# Tuning a minibinder against the S1 motif of bS1A

The starting design is an 88-residue helical minibinder that rests two helices against its target, the S1 motif domain of small ribosomal subunit protein bS1A from Synechocystis sp. All structures and binding changes described here come from computation, not experiment.

Target sequence: AQVVVGSVRGIKPYGAFIDIGGVSGLLHISEISHDHIDTPHSVFNVNDEIKVMIIDLDAERGRISLSTK

Starting design: MSPRFARVSKRALYLHMRVMDIIDEIPPRERRRLQRLMSRLDAKFYEVMAGDLRAYREIERILERAERLAARLEREVARARARRAGSR

Predicted starting complex, target first:
């Protein structure tokens, strides 16, 4: 699996958007931690630089799914 | 995490991505309408996460409305993009 450094662009109650070199990936709340978390705001701040793994690429829809687990 | 929460939250996250892709290319009135729906959606997710499971009905209702609106606007943006490409 490919690991890249990305920047947190935005945070929603159910996930975050991460800029990974000019494109955005989707970090769903279920992929943030093996431990339960209540909200991604407890883990990330906008503009944080974080290491993420690309776990799915859907080129047809332009969707990149990420994980920090 | 409940199966219901997982299903609606994955839909919502993807919908936000779709909206971001077109938001600057749609008329201001449609932009405001879509943004209001997305804002209400996020507010309802906070209610569910705080334990008010009655909010699921509204989440699902908003998702259906916003997905339909986004799909229509995506088609309009695609036509506009094609017209610009073809007129050169």
């Amino acid at each position: 699996a490919q690991v890249v450094v990305g920047s947190v662009r935005g945070i929603k109650p159910y996930g975050a958007f991460i800029d990974i070199g000019g494109v955005s990936g989707l970090l769903h709340i279920s992929e943030i931690s093996h431990d339960h978390i209540d909200t991604p705001h407890s883990v990330f701040n906008v503009n944080d630089e974080i290491k993420v793994m690309i776990i799915d690429l859907d080129a047809e829809r332009g969707r990149i799914s990420l994980s920090t687990k | 995490m409940s199966p219901r929460f997982a299903r609606v939250s994955k839909r919502a996250l993807y919908l936000h991505m779709r909206v971001m892709d077109i938001i600057d290319e749609i008329p201001p009135r449609e932009r405001r309408r879509l943004q209001r729906l997305m804002s209400r959606l996020d507010a309802k997710f906070y209610e569910v996460m705080a334990g008010d499971l009655r909010a699921y009905r509204e989440i699902e209702r908003i998702l259906e409305r916003a997905e339909r609106l986004a799909a229509r606007l995506e088609r309009e943006v695609a036509r506009a993009r094609a017209r610009r490409a073809g007129s050169r």

On the binder's first helix, Leu13 nestles among target Tyr14, Gly15, Phe17, Leu26 and His28, with binder His16 and Met17 a turn further along. From the second helix, Asp42 forms a salt bridge with target Lys12, while binder Phe45, Tyr46 and Met49 cover the target's Pro13–Tyr14 loop.

## Trial 1: p.Leu13Met

What happens when binder Leu13 becomes a longer, unbranched methionine?

Prediction: Computed binding goes up. Met13 keeps leucine's partners and also reaches target Leu27, perhaps thanks to its flexibility, although binder His16 loses its hydrogen bond to target Tyr14. The mutation is carried forward.

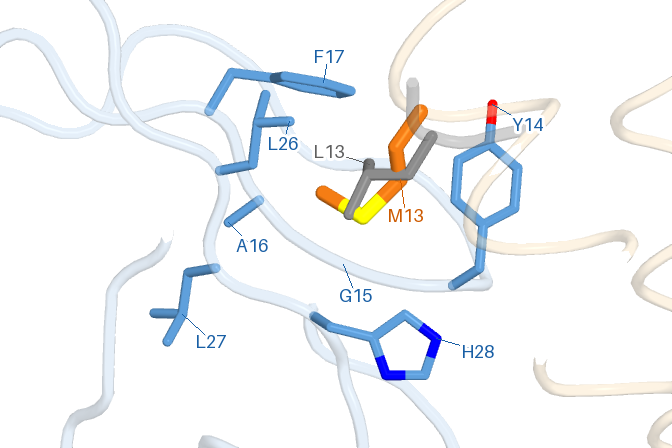
p.Leu13Met near target Tyr14, Phe17, Leu26, Leu27 and His28, with the old side chain gray, the new one orange and target residues blue. These views use one predicted model apiece and draw its polar contacts as dashes; the text counts only contacts that most of the models share.

## Trial 2: p.Met17Ala

How does trimming the first helix's Met17 to alanine affect the design?

Prediction: It scores above the best design so far. Methionine touches target Phe17, Ser24, Leu26 and Arg63, whereas alanine meets only Arg63. Fewer contacts do not explain a gain, though alanine favors helices and has no flexible side chain to immobilize. Ala17 is kept alongside Met13.

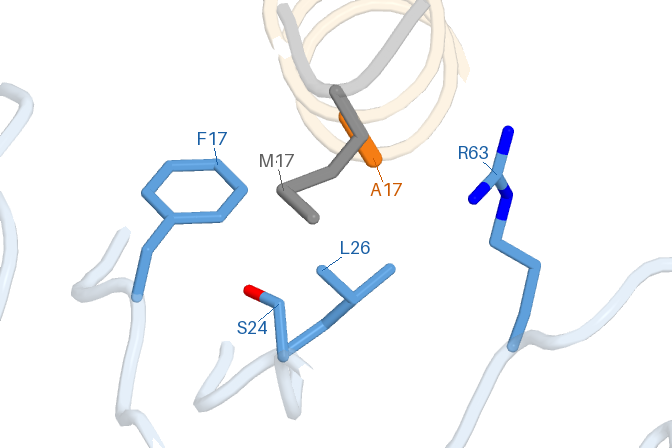
p.Met17Ala beside target Phe17, Ser24, Leu26 and Arg63.

## Trial 3: p.Phe5Tyr and p.Ala12Leu

What if binder Phe5 gains a hydroxyl and Ala12 grows into leucine?

Prediction: Predicted affinity is far lower, and both mutations are dropped. In the first helix, position 5 only grazes the target either way, while position 12 stays against target Tyr14. Binder Tyr46 loses a hydrogen bond to target His41. Leucine may crowd the target loop, but neither mutation is tested alone.

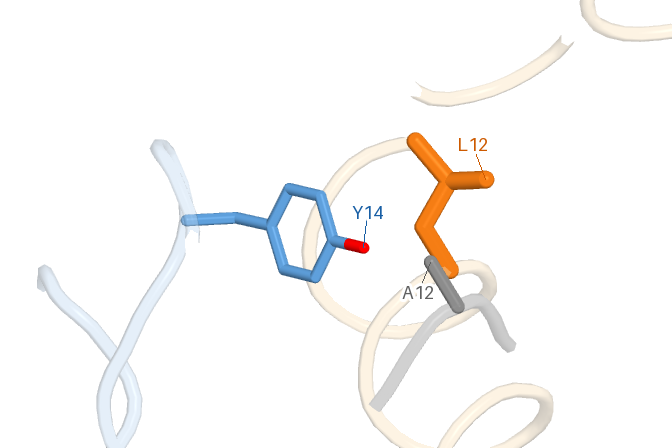
p.Ala12Leu next to target Tyr14.

## Trial 4: p.Asp42Trp

What does tryptophan do in place of the second helix's Asp42?

Prediction: Computed binding goes down sharply. Aspartate lies against target Lys12 and Pro13 and pairs with the lysine's positive charge. The variant cannot be placed reliably on the target, so lost charge and added bulk are only plausible causes. Asp42 stays.

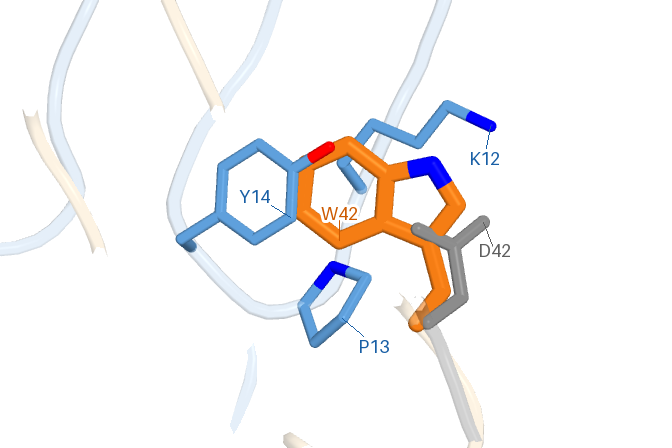
p.Asp42Trp laid onto the earlier design's pose, with target Lys12, Pro13 and Tyr14.

## Trial 5: p.Phe45Asn

How does a small, polar asparagine compare with Phe45 on the same helix?

Prediction: It scores far below the best design so far. Phenylalanine covers target Pro13 and Tyr14, but asparagine reaches only the proline. Those rings probably need a broad hydrophobic partner, and Phe45 is retained.

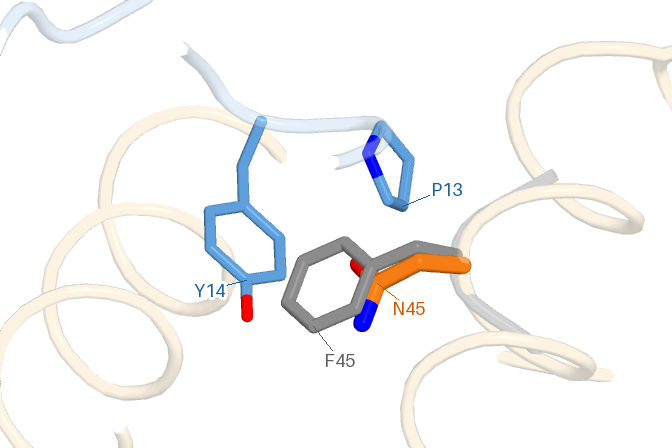
p.Phe45Asn beside target Pro13 and Tyr14.

## Trial 6: p.Met13Leu and p.His16Ala

What follows when binder position 13 returns to leucine and His16 shrinks to alanine?

Prediction: Predicted affinity is higher, and both mutations are carried forward. Leu13 gives up target Leu27, and Ala16 leaves target Lys12 while still touching Phe17. Binder Ala17 now meets target Leu26, binder Met20 meets target Phe17, and binder Asp42 hydrogen-bonds to target Tyr14. Since leucine trailed methionine earlier, Ala16 is the likelier contributor, perhaps by letting its neighbors settle, but it is not tested alone.

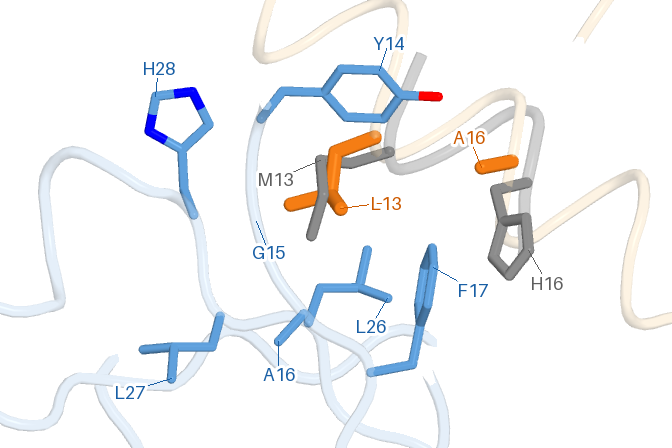
p.Met13Leu and p.His16Ala with target Tyr14, Phe17, Leu26, Leu27 and His28.

## Trial 7: p.Glu64Asp

Does shortening Glu64 on the binder's third helix matter?

Prediction: Computed binding is essentially unchanged. Neither acidic side chain makes lasting contact with the target, which probably explains the indifference. Glu64 remains.

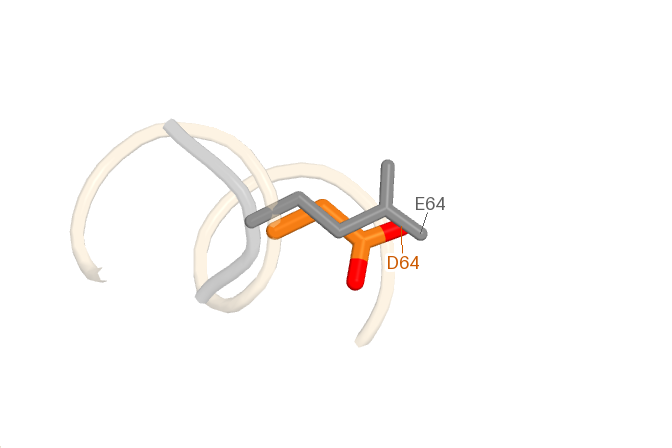
p.Glu64Asp, with no target residue close enough to be drawn.

## Trial 8: p.Met1Thr and p.Ala12Ile

What about threonine at the binder's N-terminus together with isoleucine at position 12?

Prediction: The pair scores far below the best design so far and is set aside. Thr1 loses methionine's hold on target His28 and Ser30. Ile12 still touches target Tyr14, but binder Asp42 no longer fits snugly against target Lys12 and Pro13. Crowding at position 12 would echo trial 3, although the terminal change could also contribute.

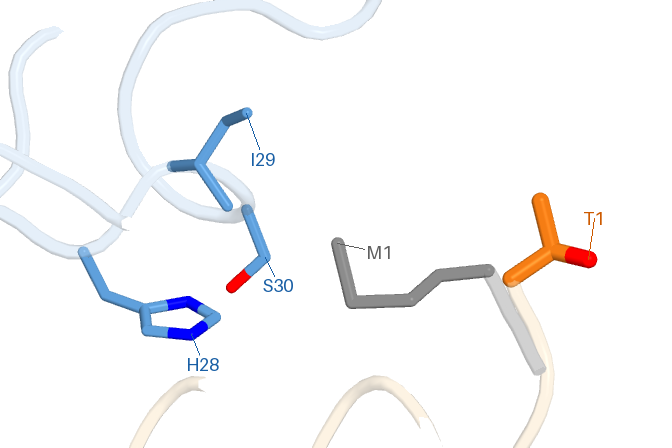
p.Met1Thr near target His28, Ile29 and Ser30.

## Trial 9: p.Ala12Lys and p.Asp42Asn

How does the binder respond to a positive charge at position 12 and a neutral amide at 42?

Prediction: Predicted affinity is much lower, so neither is kept. Beforehand, both positions touch target Tyr14, and Asp42 hydrogen-bonds to it while pairing with target Lys12. No dependable bound arrangement emerges for the variant. Removing a negative charge and adding a bulky positive one plausibly suits this lysine-bearing patch poorly.

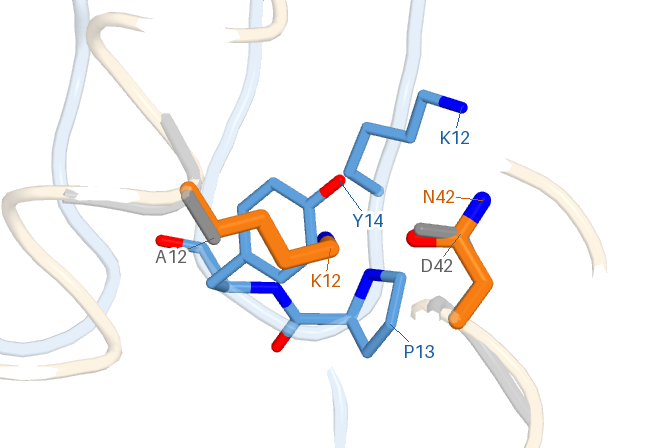
p.Ala12Lys and p.Asp42Asn laid onto the earlier design's pose, with target Lys12, Pro13 and Tyr14.

## Trial 10: p.Tyr14Gln

What if the binder's own Tyr14, on the first helix, becomes glutamine?

Prediction: Computed binding goes down. The tyrosine leans on target Leu26 and Arg63, whereas glutamine instead hydrogen-bonds to target Arg61. That polar link apparently cannot replace the ring's packing, so the tyrosine stays.

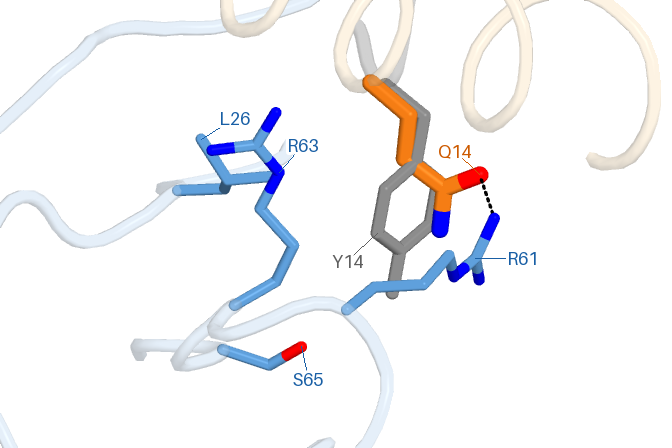
p.Tyr14Gln among target Leu26, Arg61, Arg63 and Ser65.

## Trial 11: p.Ala16Phe

How does an aromatic ring fare at binder position 16?

Prediction: It scores below the best design so far, and Ala16 is retained. Alanine touches only target Phe17, while phenylalanine adds target Gly10 and Lys12. However, binder Leu13 loses target Phe17, and binder Asp42 and Met49 lose packing against the target loop. The ring seems to win contacts at its neighbors' expense.

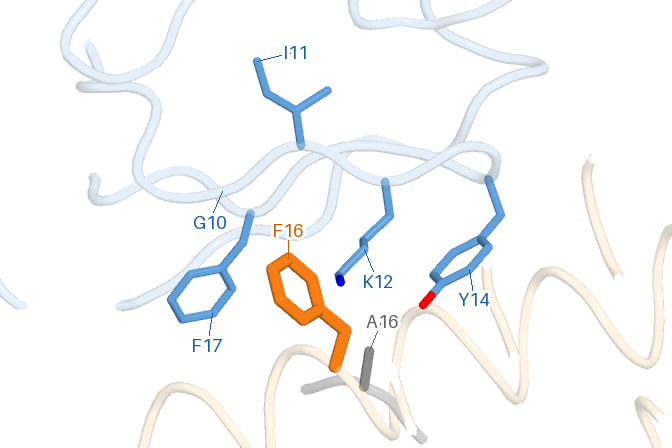
p.Ala16Phe near target Gly10, Lys12, Tyr14 and Phe17.

## Trial 12: p.Tyr46Val

What comes of replacing the second helix's Tyr46 with valine?

Prediction: Predicted affinity is about the same. Valine keeps the contact with target Pro13 but cannot hydrogen-bond to target His41, suggesting that this bond adds little. The design keeps Tyr46.

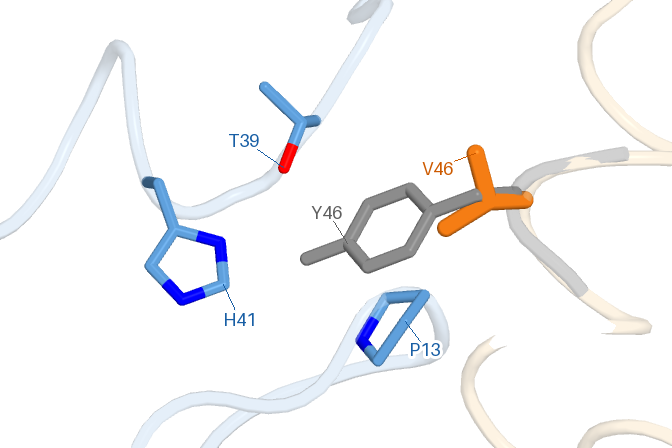
p.Tyr46Val with target Pro13, Thr39 and His41.

## Trial 13: p.Ala17Met and p.Tyr46Asn

What happens if binder Met17 returns while Tyr46 becomes asparagine?

Prediction: Computed binding goes down, and the pair is dropped. Met17 adds target Ser24 to alanine's partners, Phe17 and Leu26, but binder Asp21 loses its salt bridge to target Arg63. Asn46 keeps target Pro13 without the His41 bond. Trials 2 and 12 point toward methionine as the cause, though a cost from asparagine cannot be excluded.

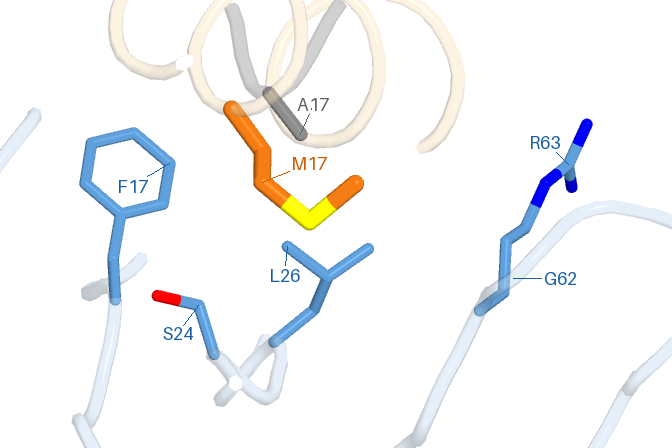
p.Ala17Met beside target Phe17, Ser24, Leu26 and Arg63.

## Trial 14: p.Ser9Val and p.Leu13Phe

How does the first helix fare with valine at position 9 and phenylalanine at 13?

Prediction: Predicted affinity is far lower. The binder shifts on the target, and Val9 touches target Tyr14 in place of serine's hydrogen bond to target His28. Phe13 also loses His28 and reaches toward target Gly25 and Arg63. The missing hydroxyl, the larger ring or both may unseat the helix. Neither mutation is kept.

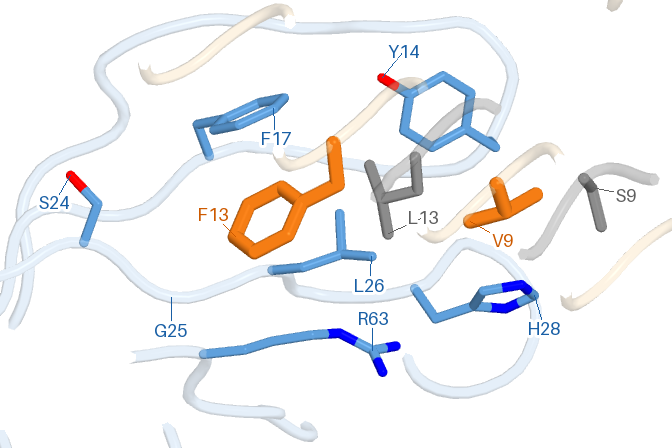
p.Ser9Val and p.Leu13Phe with target Tyr14, Phe17, Gly25, Leu26, His28 and Arg63.

## Trial 15: p.Tyr46Leu

How does leucine compare with tyrosine at binder position 46?

Prediction: It scores about level with the best design so far. Like valine, leucine rests on target Pro13 and forgoes the bond to target His41, so hydrophobic contact appears sufficient here. Tyr46 stays.

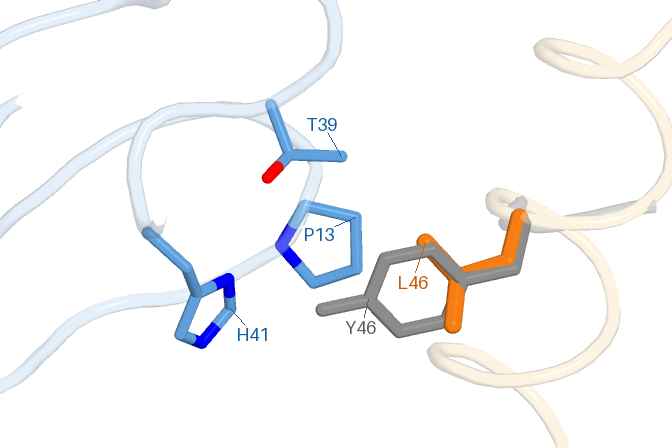
p.Tyr46Leu near target Pro13, Thr39 and His41.

## Trial 16: p.Met20Ala and p.Met49Phe

What if Met20 on the first helix shrinks to alanine while Met49 on the second becomes phenylalanine?

Prediction: Computed binding goes down, and both methionines remain. Ala20 still meets target Phe17, while Phe49 keeps target Pro13 but loses Thr39. Some contacts appear elsewhere, yet binder Leu13 parts from target Phe17 and binder Ala17 from target Leu26. This rearrangement may be the cost, but it cannot be assigned to either mutation.

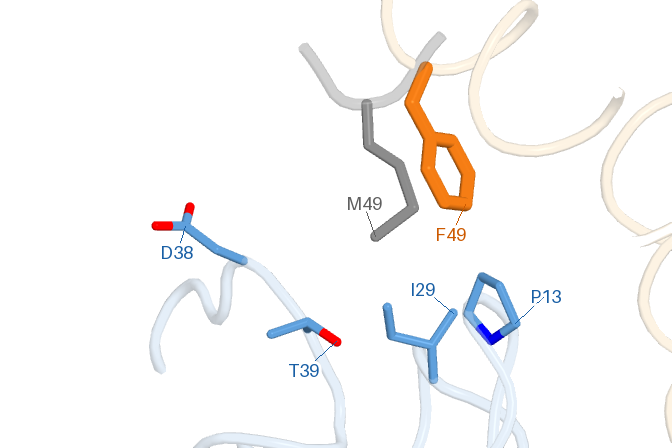
p.Met49Phe among target Pro13, Ile29, Asp38 and Thr39.

## The final design

The best design overall comes from trial 6, with predicted affinity far higher than the start's and a confidently modelled interface. Because position 13 returns to leucine, it differs from the start only by p.His16Ala and p.Met17Ala.

Final sequence: MSPRFARVSKRALYLAARVMDIIDEIPPRERRRLQRLMSRLDAKFYEVMAGDLRAYREIERILERAERLAARLEREVARARARRAGSR

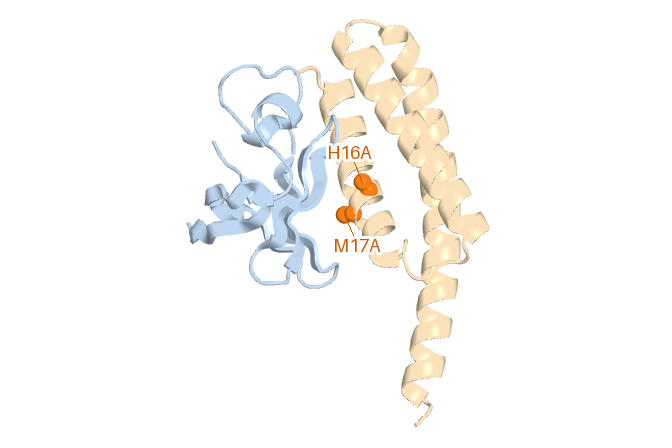
The whole final complex, with the target pale blue, the binder pale orange and the side chains changed by p.His16Ala and p.Met17Ala as orange spheres.

## What this target wants from a binder

On the first helix, the predictions favor leucine or methionine at position 13, set among target Tyr14, Phe17, Leu26 and His28. They also favor tyrosine at binder position 14, against target Leu26 and Arg63, and small alanines at binder positions 16 and 17, where larger side chains reach more of the target without improving computed binding.

On the second helix, they favor an acidic Asp42 facing target Lys12 and Tyr14, and an aromatic Phe45 over the target's Pro13–Tyr14 loop. Binder position 46 accepts tyrosine, valine or leucine about equally.

The predictions argue against replacing binder Asp42 with a bulky neutral residue, or trading the rings at binder positions 14 and 45 for polar amides. They also suggest avoiding bulk at binder position 12 and leaving Ser9 paired with target His28, though that evidence comes only from combined mutations.